A binder at this site on cysteine dioxygenase from Pseudomonadota must cover nonpolar side chains on helices and loops while satisfying the charges and backbone groups of an acidic strand beside them. The binder here is a nanobody. Every structure described is a prediction, and every statement about binding is inferred from such models, without measurement.

Target sequence: MPTGENEVAFSLKEFVLEARSAAAEEHPVAAVNNLMVQTFADPDAIAAAVRPFGTGDETLYEDEQVSVYWVSFAPHELVPPHNHKMPAFLGVYQGVEINRLYRRARTGSLEEIKQKRLLPGDTLSLGGEGIHAVYAEGDAPSLGLHVYLGSLSTIERELFDSETGESMSFTTENYHKLVRPLD

Starting nanobody: QVQLVESGGGMVQPGGSLRLSCAASGFAFEFNGLSWVRRAPGKGPEWVSTISGLEGRTSYADSVKGRFTISRDNAKNTLYLQMNSLKPEDTALYYCTAHVKYLIYGEGVEIDYWGQGTQVTVSS

This is the structural model for those sequences.
Amino acid sequence: MPTGENEVAFSLKEFVLEARSAAAEEHPVAAVNNLMVQTFADPDAIAAAVRPFGTGDETLYEDEQVSVYWVSFAPHELVPPHNHKMPAFLGVYQGVEINRLYRRARTGSLEEIKQKRLLPGDTLSLGGEGIHAVYAEGDAPSLGLHVYLGSLSTIERELFDSETGESMSFTTENYHKLVRPLD
Amino acid sequence: QVQLVESGGGMVQPGGSLRLSCAASGFAFEFNGLSWVRRAPGKGPEWVSTISGLEGRTSYADSVKGRFTISRDNAKNTLYLQMNSLKPEDTALYYCTAHVKYLIYGEGVEIDYWGQGTQVTVSS
């Protein structure tokens, strides 16, 4: 029997269970980061196992310690700059995703400091105050799996106006005030 | 698009058995709780049984315990209800439901999806 046949298939359920286990470890930031890097080393295995879901970010698991999401970003609309108020771990398995990273100056202005172009297999981690805006490059969405060390759907976190630097609560109403077409 | 399509209903004599199926698509099936809900003529909806997502824990209404068994096949995205020892009181339209959680524009949203239902008729 050839070795490795049982190692080929990616299991989304197993990933979620591993993320929960990593979040419970003594050093959860390092444990989750290691899980993400190892998981995304084979993005094609993820793509083969994970059928496209509907619109929006689908919750795969969430409790007070950890959240796991299936995520899709659109190519023609910039998700406004925002934070997560918890460590965030992003991985892309299909498409190309642009992350614009920002710093908040002491004066309150918002400064774009870097863009990261994530290809299938790439990961990105952000601290709780890390600020990013996101869109997919090209004409197809980017697809990913995200892990957060906390309950993302219940946390009070912030959106930022990219032009003025003004912060506001991350709500549906405020999101719609800030969303911008890219072209 | 989320779809839930029930099948397997029909007419059966008291004491008989039926197996209902619900084919699901458009959401992360294995991570979401699924339920059977029934509506008898002239009555409101009555919860029958639930199976949770990851752990697969089951629960049943007292009226069906010991007679009905909920199960799921995650490889086929299909929910089942095995109904044994059927009684005339089990006559109803049976719905498959899914409780799906999303993060939409930064807010947690829970959406309940319902199938069209499949009719079960138990008559002497």
């Amino acid at each position: 029997m050839p070795t490795g046949e049982n190692e080929v298939a990616f299991s989304l359920k197993e990933f979620v269970l591993e993320a929960r286990s990593a979040a419970a470890e003594e050093h959860p930031v390092a444990a989750v980061n290691n899980l993400m890097v190892q998981t995304f080393a084979d993005p094609d295995a993820i793509a083969a196992a994970v059928r496209p879901f509907g619109t929006g970010d689908e919750t795969l698991y969430e409790d007070e310690q950890v959240s796991v999401y299936w995520v899709s970003f659109a190519p023609h609309e910039l998700v406004p700059p925002h934070n997560h108020k918890m460590p965030a771990f992003l991985g892309v398995y299909q498409g190309v995703e642009i992350n614009r990273l920002y710093r908040r100056a002491r004066t309150g202005s918002l400064e774009e400091i870097k863009q990261k172009r994530l290809l299938p297999g790439d990961t990105l981690s952000l601290g709780g105050e890390g600020i990013h805006a996101v869109y997919a490059e090209g004409d197809a969405p980017s697809l990913g799996l995200h892990v957060y060390l906390g309950s993302l759907s219940t946390i009070e976190r912030e959106l930022f106006d990219s032009e003025t630097g003004e912060s506001m609560s991350f709500t549906t109403e405020n999101y719609h005030k800030l969303v911008r077409p890219l072209d | 698009q989320v779809q839930l399509v029930e099948s397997g209903g029909g007419m059966v004599q008291p004491g008989g058995s039926l197996r209902l199926s619900c084919a699901a698509s458009g959401f992360a099936f294995e991570f979401n709780g699924l339920s059977w809900v029934r509506r008898a003529p002239g009555k409101g909806p009555e919860w029958v049984s639930t199976i949770s997502g990851l752990e697969g824990r089951t629960s049943y209404a007292d009226s069906v315990k010991g007679r009905f068994t909920i199960s799921r096949d995650n490889a086929k995205n299909t929910l089942y209800l095995q109904m044994n020892s059927l009684k005339p009181e089990d006559t109803a339209l049976y719905y498959c439901t899914a409780h799906v959680k999303y993060l939409i524009y930064g807010e947690g949203v829970e959406i309940d999806y319902w199938g069209q239902g499949t009719q079960v008729t138990v008559s002497s």

Numbering runs sequentially along each chain, not by an antibody scheme. Each step edits the baseline, the best nanobody so far. Initially, CDR1 and CDR2 meet the target's N-terminal helix and nearby residues, while CDR3 pairs with the backbone of target Asp57 and Thr59 and reaches the helix bearing target Tyr175.

Step 1, Phe31His, is predicted to weaken binding greatly. In CDR1, Phe31 rests against target Leu12, Lys13, Val16 and Leu60, whereas the variant cannot be placed reliably. A smaller, polar ring probably suits this largely aliphatic patch poorly.

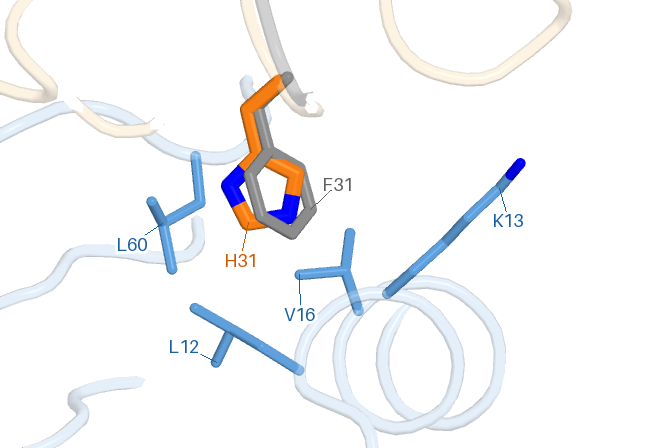
Phe31His overlaid on the earlier pose, with the old side chain gray, the new one orange, and target Leu12, Lys13, Val16 and Leu60 blue. Each close-up shows one of several predicted models, with close polar atoms joined by dashes; the text goes by what most predictions agree on, which may be fewer bonds.

Step 2 combines Leu103Trp, Tyr105Asn and Glu107Asn in CDR3, and predicted binding weakens sharply. In the baseline, Leu103 lies against target Tyr69, Leu152 and Ser153, Tyr105 covers target Thr172, Tyr175 and His176, and Glu107 hydrogen-bonds to target Thr172. With all three altered, no dependable pose emerges, and no single edit can be blamed.

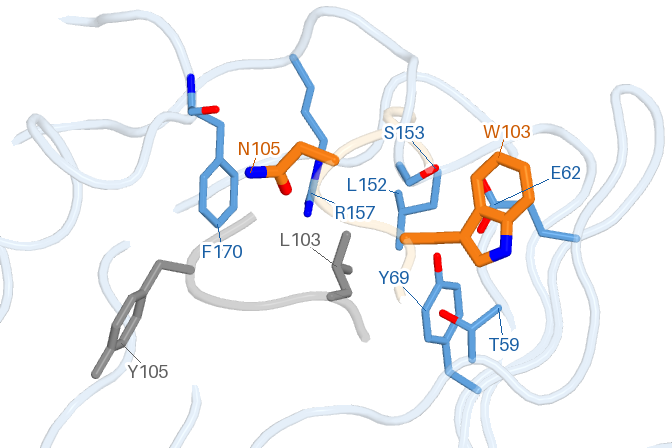
Leu103Trp and Tyr105Asn overlaid on the earlier pose, with target Tyr69, Leu152 and Phe170.

In step 3, Phe27Ile, Phe31Trp and Val100Leu are predicted to weaken binding severely. Phe27 in CDR1 only grazes target Phe53 and Glu58, and Val100 in CDR3 leans on that glutamate. Tryptophan may be too bulky for the patch Phe31 occupies, but the variant's placement is too uncertain to tell.

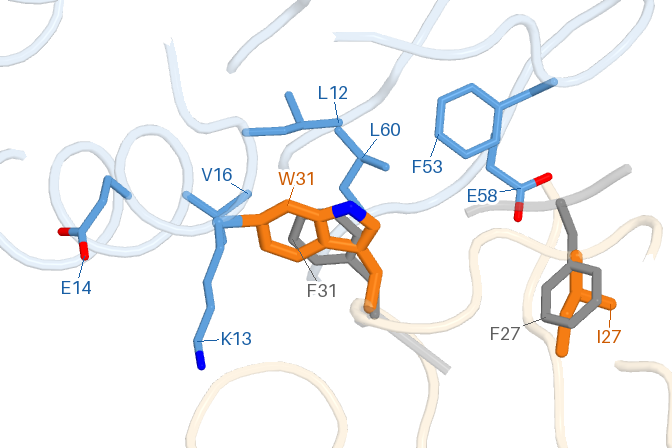
Phe31Trp and Phe27Ile with target Leu12, Val16, Phe53 and Glu58.

Step 4 brings Phe27Tyr, Leu103Tyr and Gly108Thr, with much weaker binding expected. Gly108 in CDR3 hardly reaches target Ser153, so Leu103 is the only substantial contact replaced. Each edit adds bulk and a hydroxyl, though without a credible pose any crowding remains conjecture.

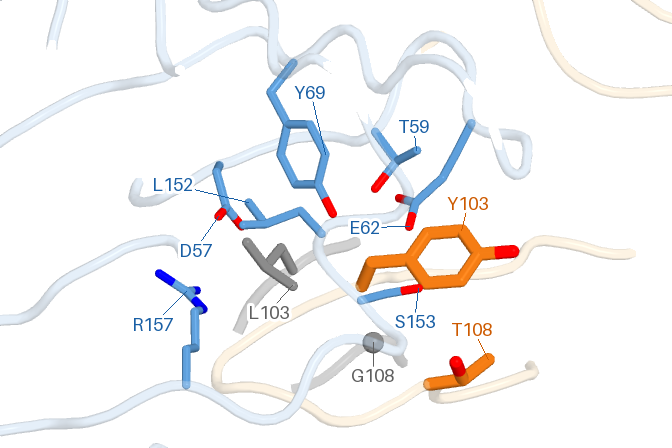
Leu103Tyr and Gly108Thr with target Tyr69, Leu152 and Ser153.

Step 5 pairs Phe31Leu with Leu103Tyr and is predicted to weaken binding greatly. Leu31 keeps the phenylalanine's partners. Tyr103 retains the leucine's packing and its backbone bond to target Asp57, adding a hydrogen bond to target Arg157. However, the nanobody shifts, and its Glu107 loses a bond to the backbone of target Thr172, suggesting that local fit comes at a cost elsewhere.

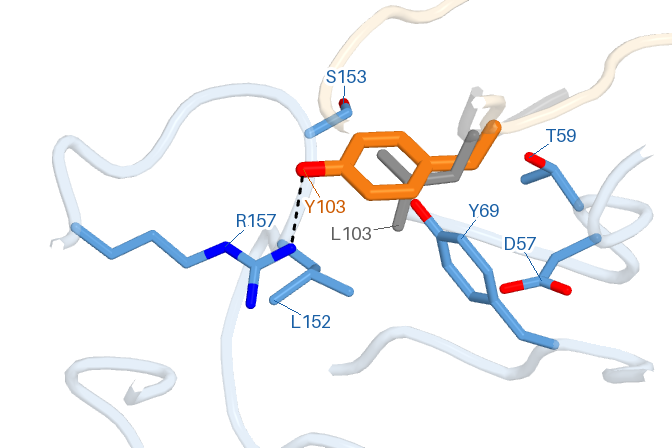
Leu103Tyr with target Asp57, Tyr69 and Arg157.

With Glu55Asp, Tyr102Leu and Tyr105Phe in step 6, modelled binding weakens steeply. Glu55 in CDR2 has no consistent partner in the baseline, while Tyr102 in CDR3 lies against target Glu58 and Tyr105 against the helix bearing target Tyr175. The variant has no trustworthy pose, leaving the cost of these fairly mild edits unexplained.

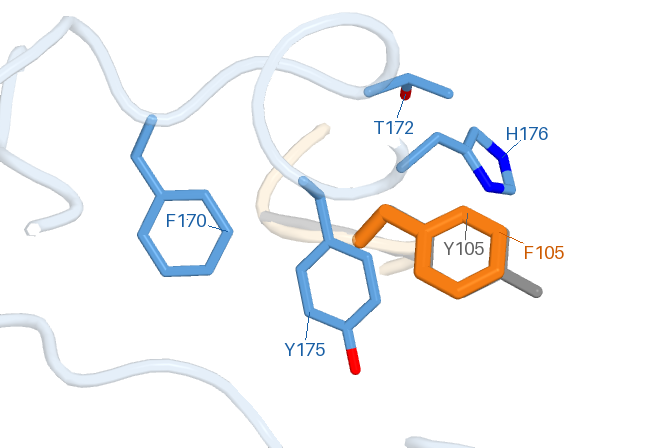
Tyr105Phe with target Thr172, Tyr175 and His176.

Tyr105Trp and Gly106Trp, in step 7, are predicted to weaken binding drastically. Gly106 only brushes target Arg157 and Phe170. Two adjacent indoles may overfill the space or distort CDR3, but no reliable complex is available to show this.

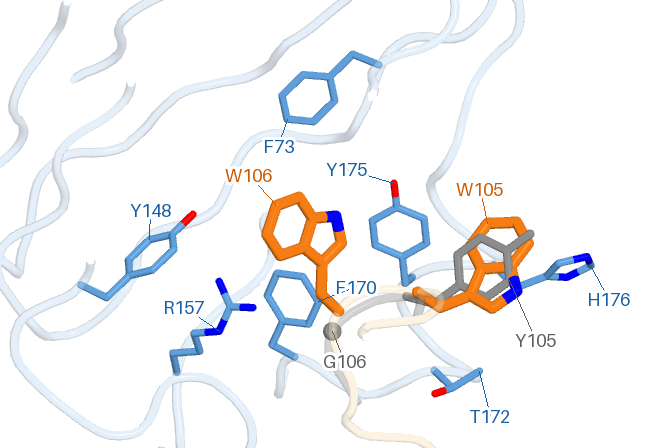
Tyr105Trp and Gly106Trp with target Arg157, Phe170 and Tyr175.

Step 8 introduces Glu30Ala, Lys101Gly and Leu103Arg, and binding is computed to be far weaker. Glu30 in CDR1 skims target Lys13, while Lys101 and Leu103 pair through their backbones with target Thr59 and Asp57. The variant's position is unresolved; glycine might loosen this pairing, and arginine would put charge where leucine packs.

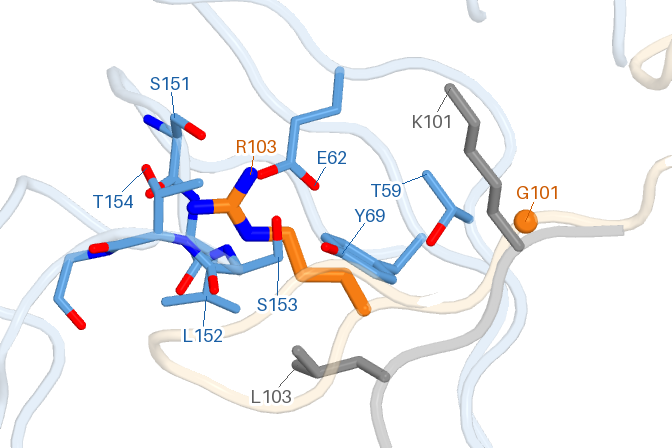
Leu103Arg and Lys101Gly overlaid on the earlier pose, with target Thr59, Tyr69 and Leu152.

Step 9 combines Leu54Trp and Tyr105His and is predicted to strengthen binding. In CDR2, Leu54 touches target Lys13 and Tyr61. Trp54 gives up a backbone hydrogen bond to that lysine but extends the packing to target Val16 and Leu17. His105 loses contact with target His176, keeps target Thr172 and Tyr175, and gains a backbone bond to the threonine. Wider nonpolar burial, the new bond or both may be responsible. Both edits enter the baseline.

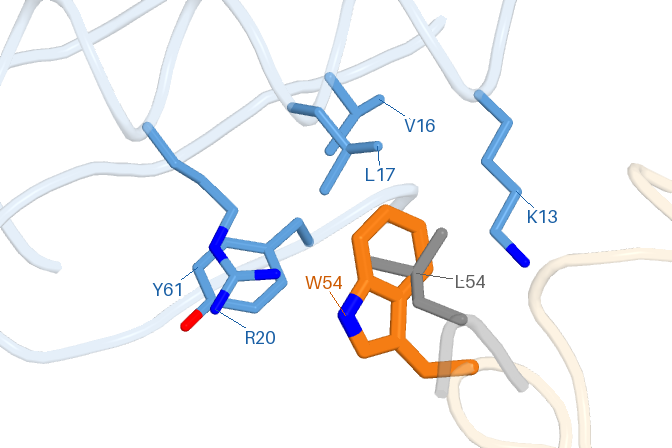
Leu54Trp with target Lys13, Val16, Leu17 and Tyr61.

In step 10, Leu34Met, Tyr102Gly and His105Phe greatly weaken predicted binding. Position 34 in CDR1 makes no lasting contact in either form. Gly102 abandons the packing against target Glu58 and scarcely meets target Asp57 and Thr59, while Phe105 reaches target His176 but lacks the backbone bond to target Thr172. Either loss, or a more flexible CDR3, could contribute.

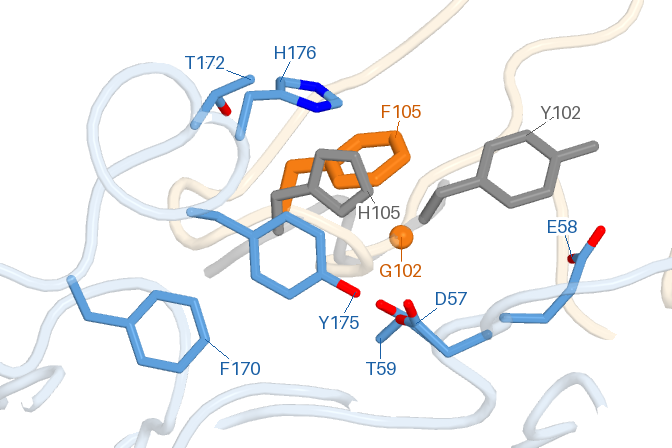
His105Phe and Tyr102Gly with target Glu58, Thr172 and His176.

Tyr102Lys, Ile104Leu and Asp112Thr, all in CDR3, make up step 11 and are predicted to strengthen binding. Lys102 still lies against target Glu58, position 104 still grazes target Thr172, and position 112 has no steady partner. Binder Asn32 and Val100 even lose their contacts with target Glu58, so the contacts do not explain the gain. A more positive loop may suit the acidic strand. All three edits are carried forward.

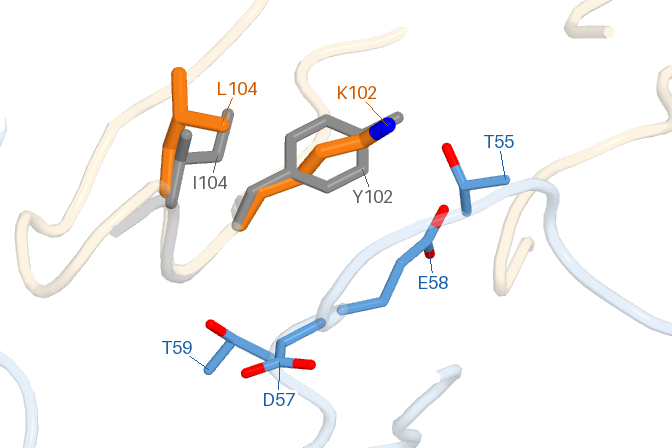
Tyr102Lys and Ile104Leu with target Thr55, Asp57 and Glu58.

Step 12, Lys101Arg, leaves predicted binding essentially unchanged. Arginine preserves the charge and the backbone bond to target Thr59 and adds packing there, while binder Lys102 gains a bond to the backbone of target Thr55. The shared backbone pairing may matter more than these additions. The baseline keeps Lys101.

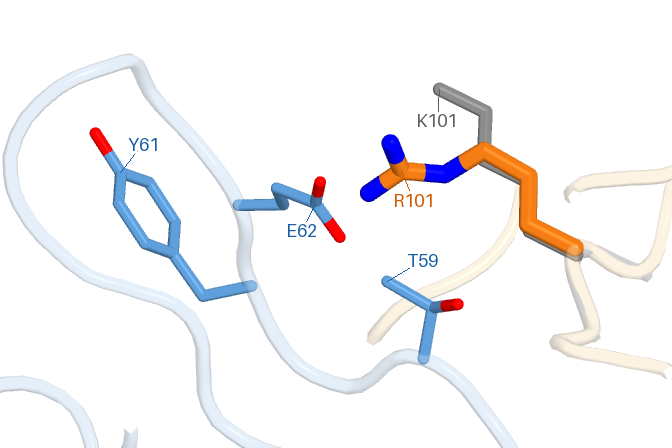
Lys101Arg with target Thr59, Tyr61 and Glu62.

Step 13, Phe27Lys with His105Lys, is expected to weaken binding severely. Position 27 loses its light touch on target Phe53 and Glu58, while Lys105 lies along target Thr172, Tyr175 and His176. Binder Lys101 gains a hydrogen bond to target Thr59, but binder Ala28 loses its backbone bond to target Glu58, and binder Phe31 leaves target Val16. CDR1 may be less well seated.

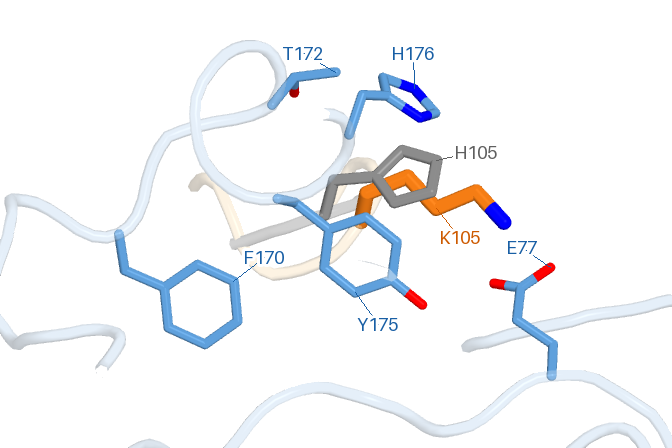
His105Lys with target Thr172, Tyr175 and His176.

Phe27Gly alone, in step 14, is predicted to weaken binding. Glycine still grazes target Phe53, and only a marginal contact with target Glu58 disappears. So small a difference suggests that the ring serves another purpose, perhaps supporting the shape of CDR1.

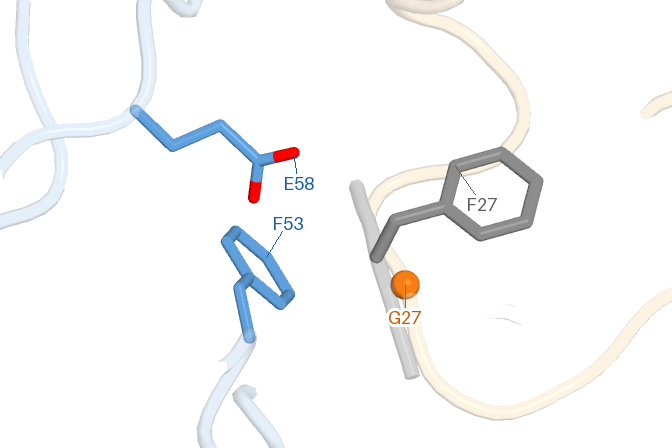
Phe27Gly with target Phe53 and Glu58.

Step 15 pairs Lys102Phe with His105Gly, and modelled binding weakens. Phe102 stays against target Glu58, which regains its contacts with binder Asn32 and Val100. Gly105 forms a backbone bond to target Thr172 but has no side chain to cover that residue or target Tyr175. The missing packing or the lost positive charge may outweigh what is recovered.

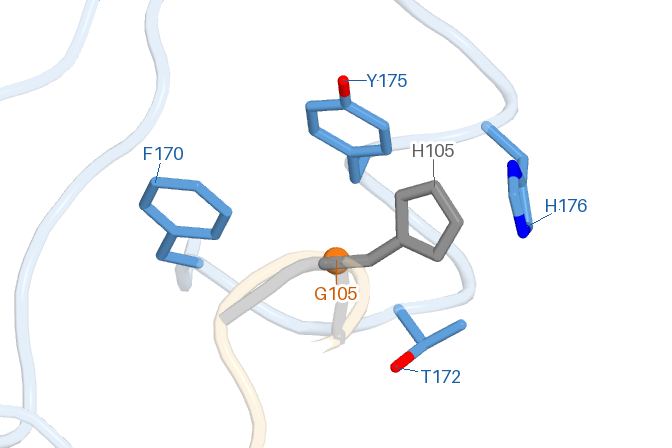
His105Gly with target Thr172, Tyr175 and His176.

For Phe27Leu, Phe31Thr and Leu103Ile in step 16, the prediction is far weaker binding. No convincing pose is found. Threonine offers less nonpolar surface to target Leu12 and Leu60, and a β-branched isoleucine may fit poorly beside target Tyr69, but the three effects cannot be separated.

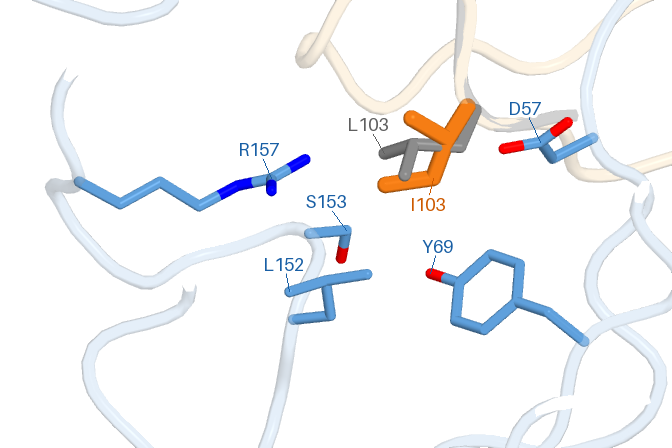
Leu103Ile with target Tyr69, Leu152 and Ser153.

Step 17, Ala28Arg in CDR1, is predicted to strengthen binding. Alanine touches target Phe53 and bonds through its backbone to target Glu58. Arginine stretches across target Leu12, Phe53 and Glu58, forming a salt bridge with the glutamate and a hydrogen bond to the backbone of target Arg51. Its aliphatic stem and charged tip appear well matched to this mixed surface. Elsewhere, binder Glu55 gains a salt bridge with target Arg20, Lys101 settles against target Thr59, and Lys102 bonds to the backbone of target Thr55, although Phe31 loses target Val16. The edit is kept.

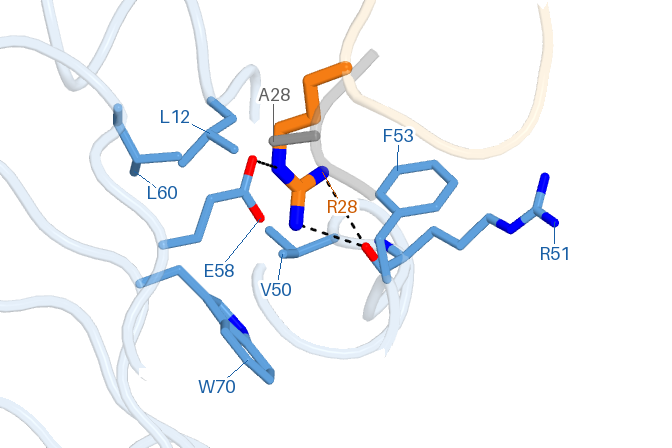
Ala28Arg with target Leu12, Arg51, Phe53 and Glu58.

The best design overall carries Ala28Arg, Leu54Trp, Tyr102Lys, Ile104Leu, Tyr105His and Asp112Thr. Its interface is modelled with confidence, and it is predicted to bind far more strongly than the starting nanobody.

Final nanobody: QVQLVESGGGMVQPGGSLRLSCAASGFRFEFNGLSWVRRAPGKGPEWVSTISGWEGRTSYADSVKGRFTISRDNAKNTLYLQMNSLKPEDTALYYCTAHVKKLLHGEGVEITYWGQGTQVTVSS

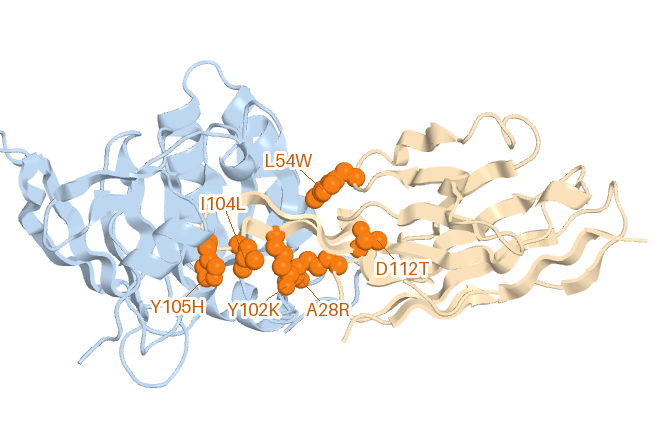
The final complex, with the target pale blue, the nanobody pale orange and side chains that differ from the start as orange spheres.

The predictions favor a binder that combines nonpolar coverage of the target's N-terminal helix with positive charge near its acidic strand. Arg28, bridging to target Glu58, is the only gain isolated by a single edit. Phe31 and Trp54 supply large hydrophobic faces for the helix, with Glu55 pairing with target Arg20 alongside. In CDR3, the models favor backbone pairing at positions 101 and 103, lysine or arginine at 101, lysine at 102 and leucine at 103, with His105 and Glu107 holding the region around target Thr172. Support for Trp54, Lys102, Leu103, His105 and Glu107 comes only from combined edits.

The predictions argue against removing the ring of binder Phe27 or placing a polar residue at position 31. Less certainly, because those edits come in groups, they also disfavor replacing Leu103, putting glycine at contacting CDR3 positions and crowding that loop with tryptophans. An added hydrogen bond alone is a poor guide when the rest of the interface shifts.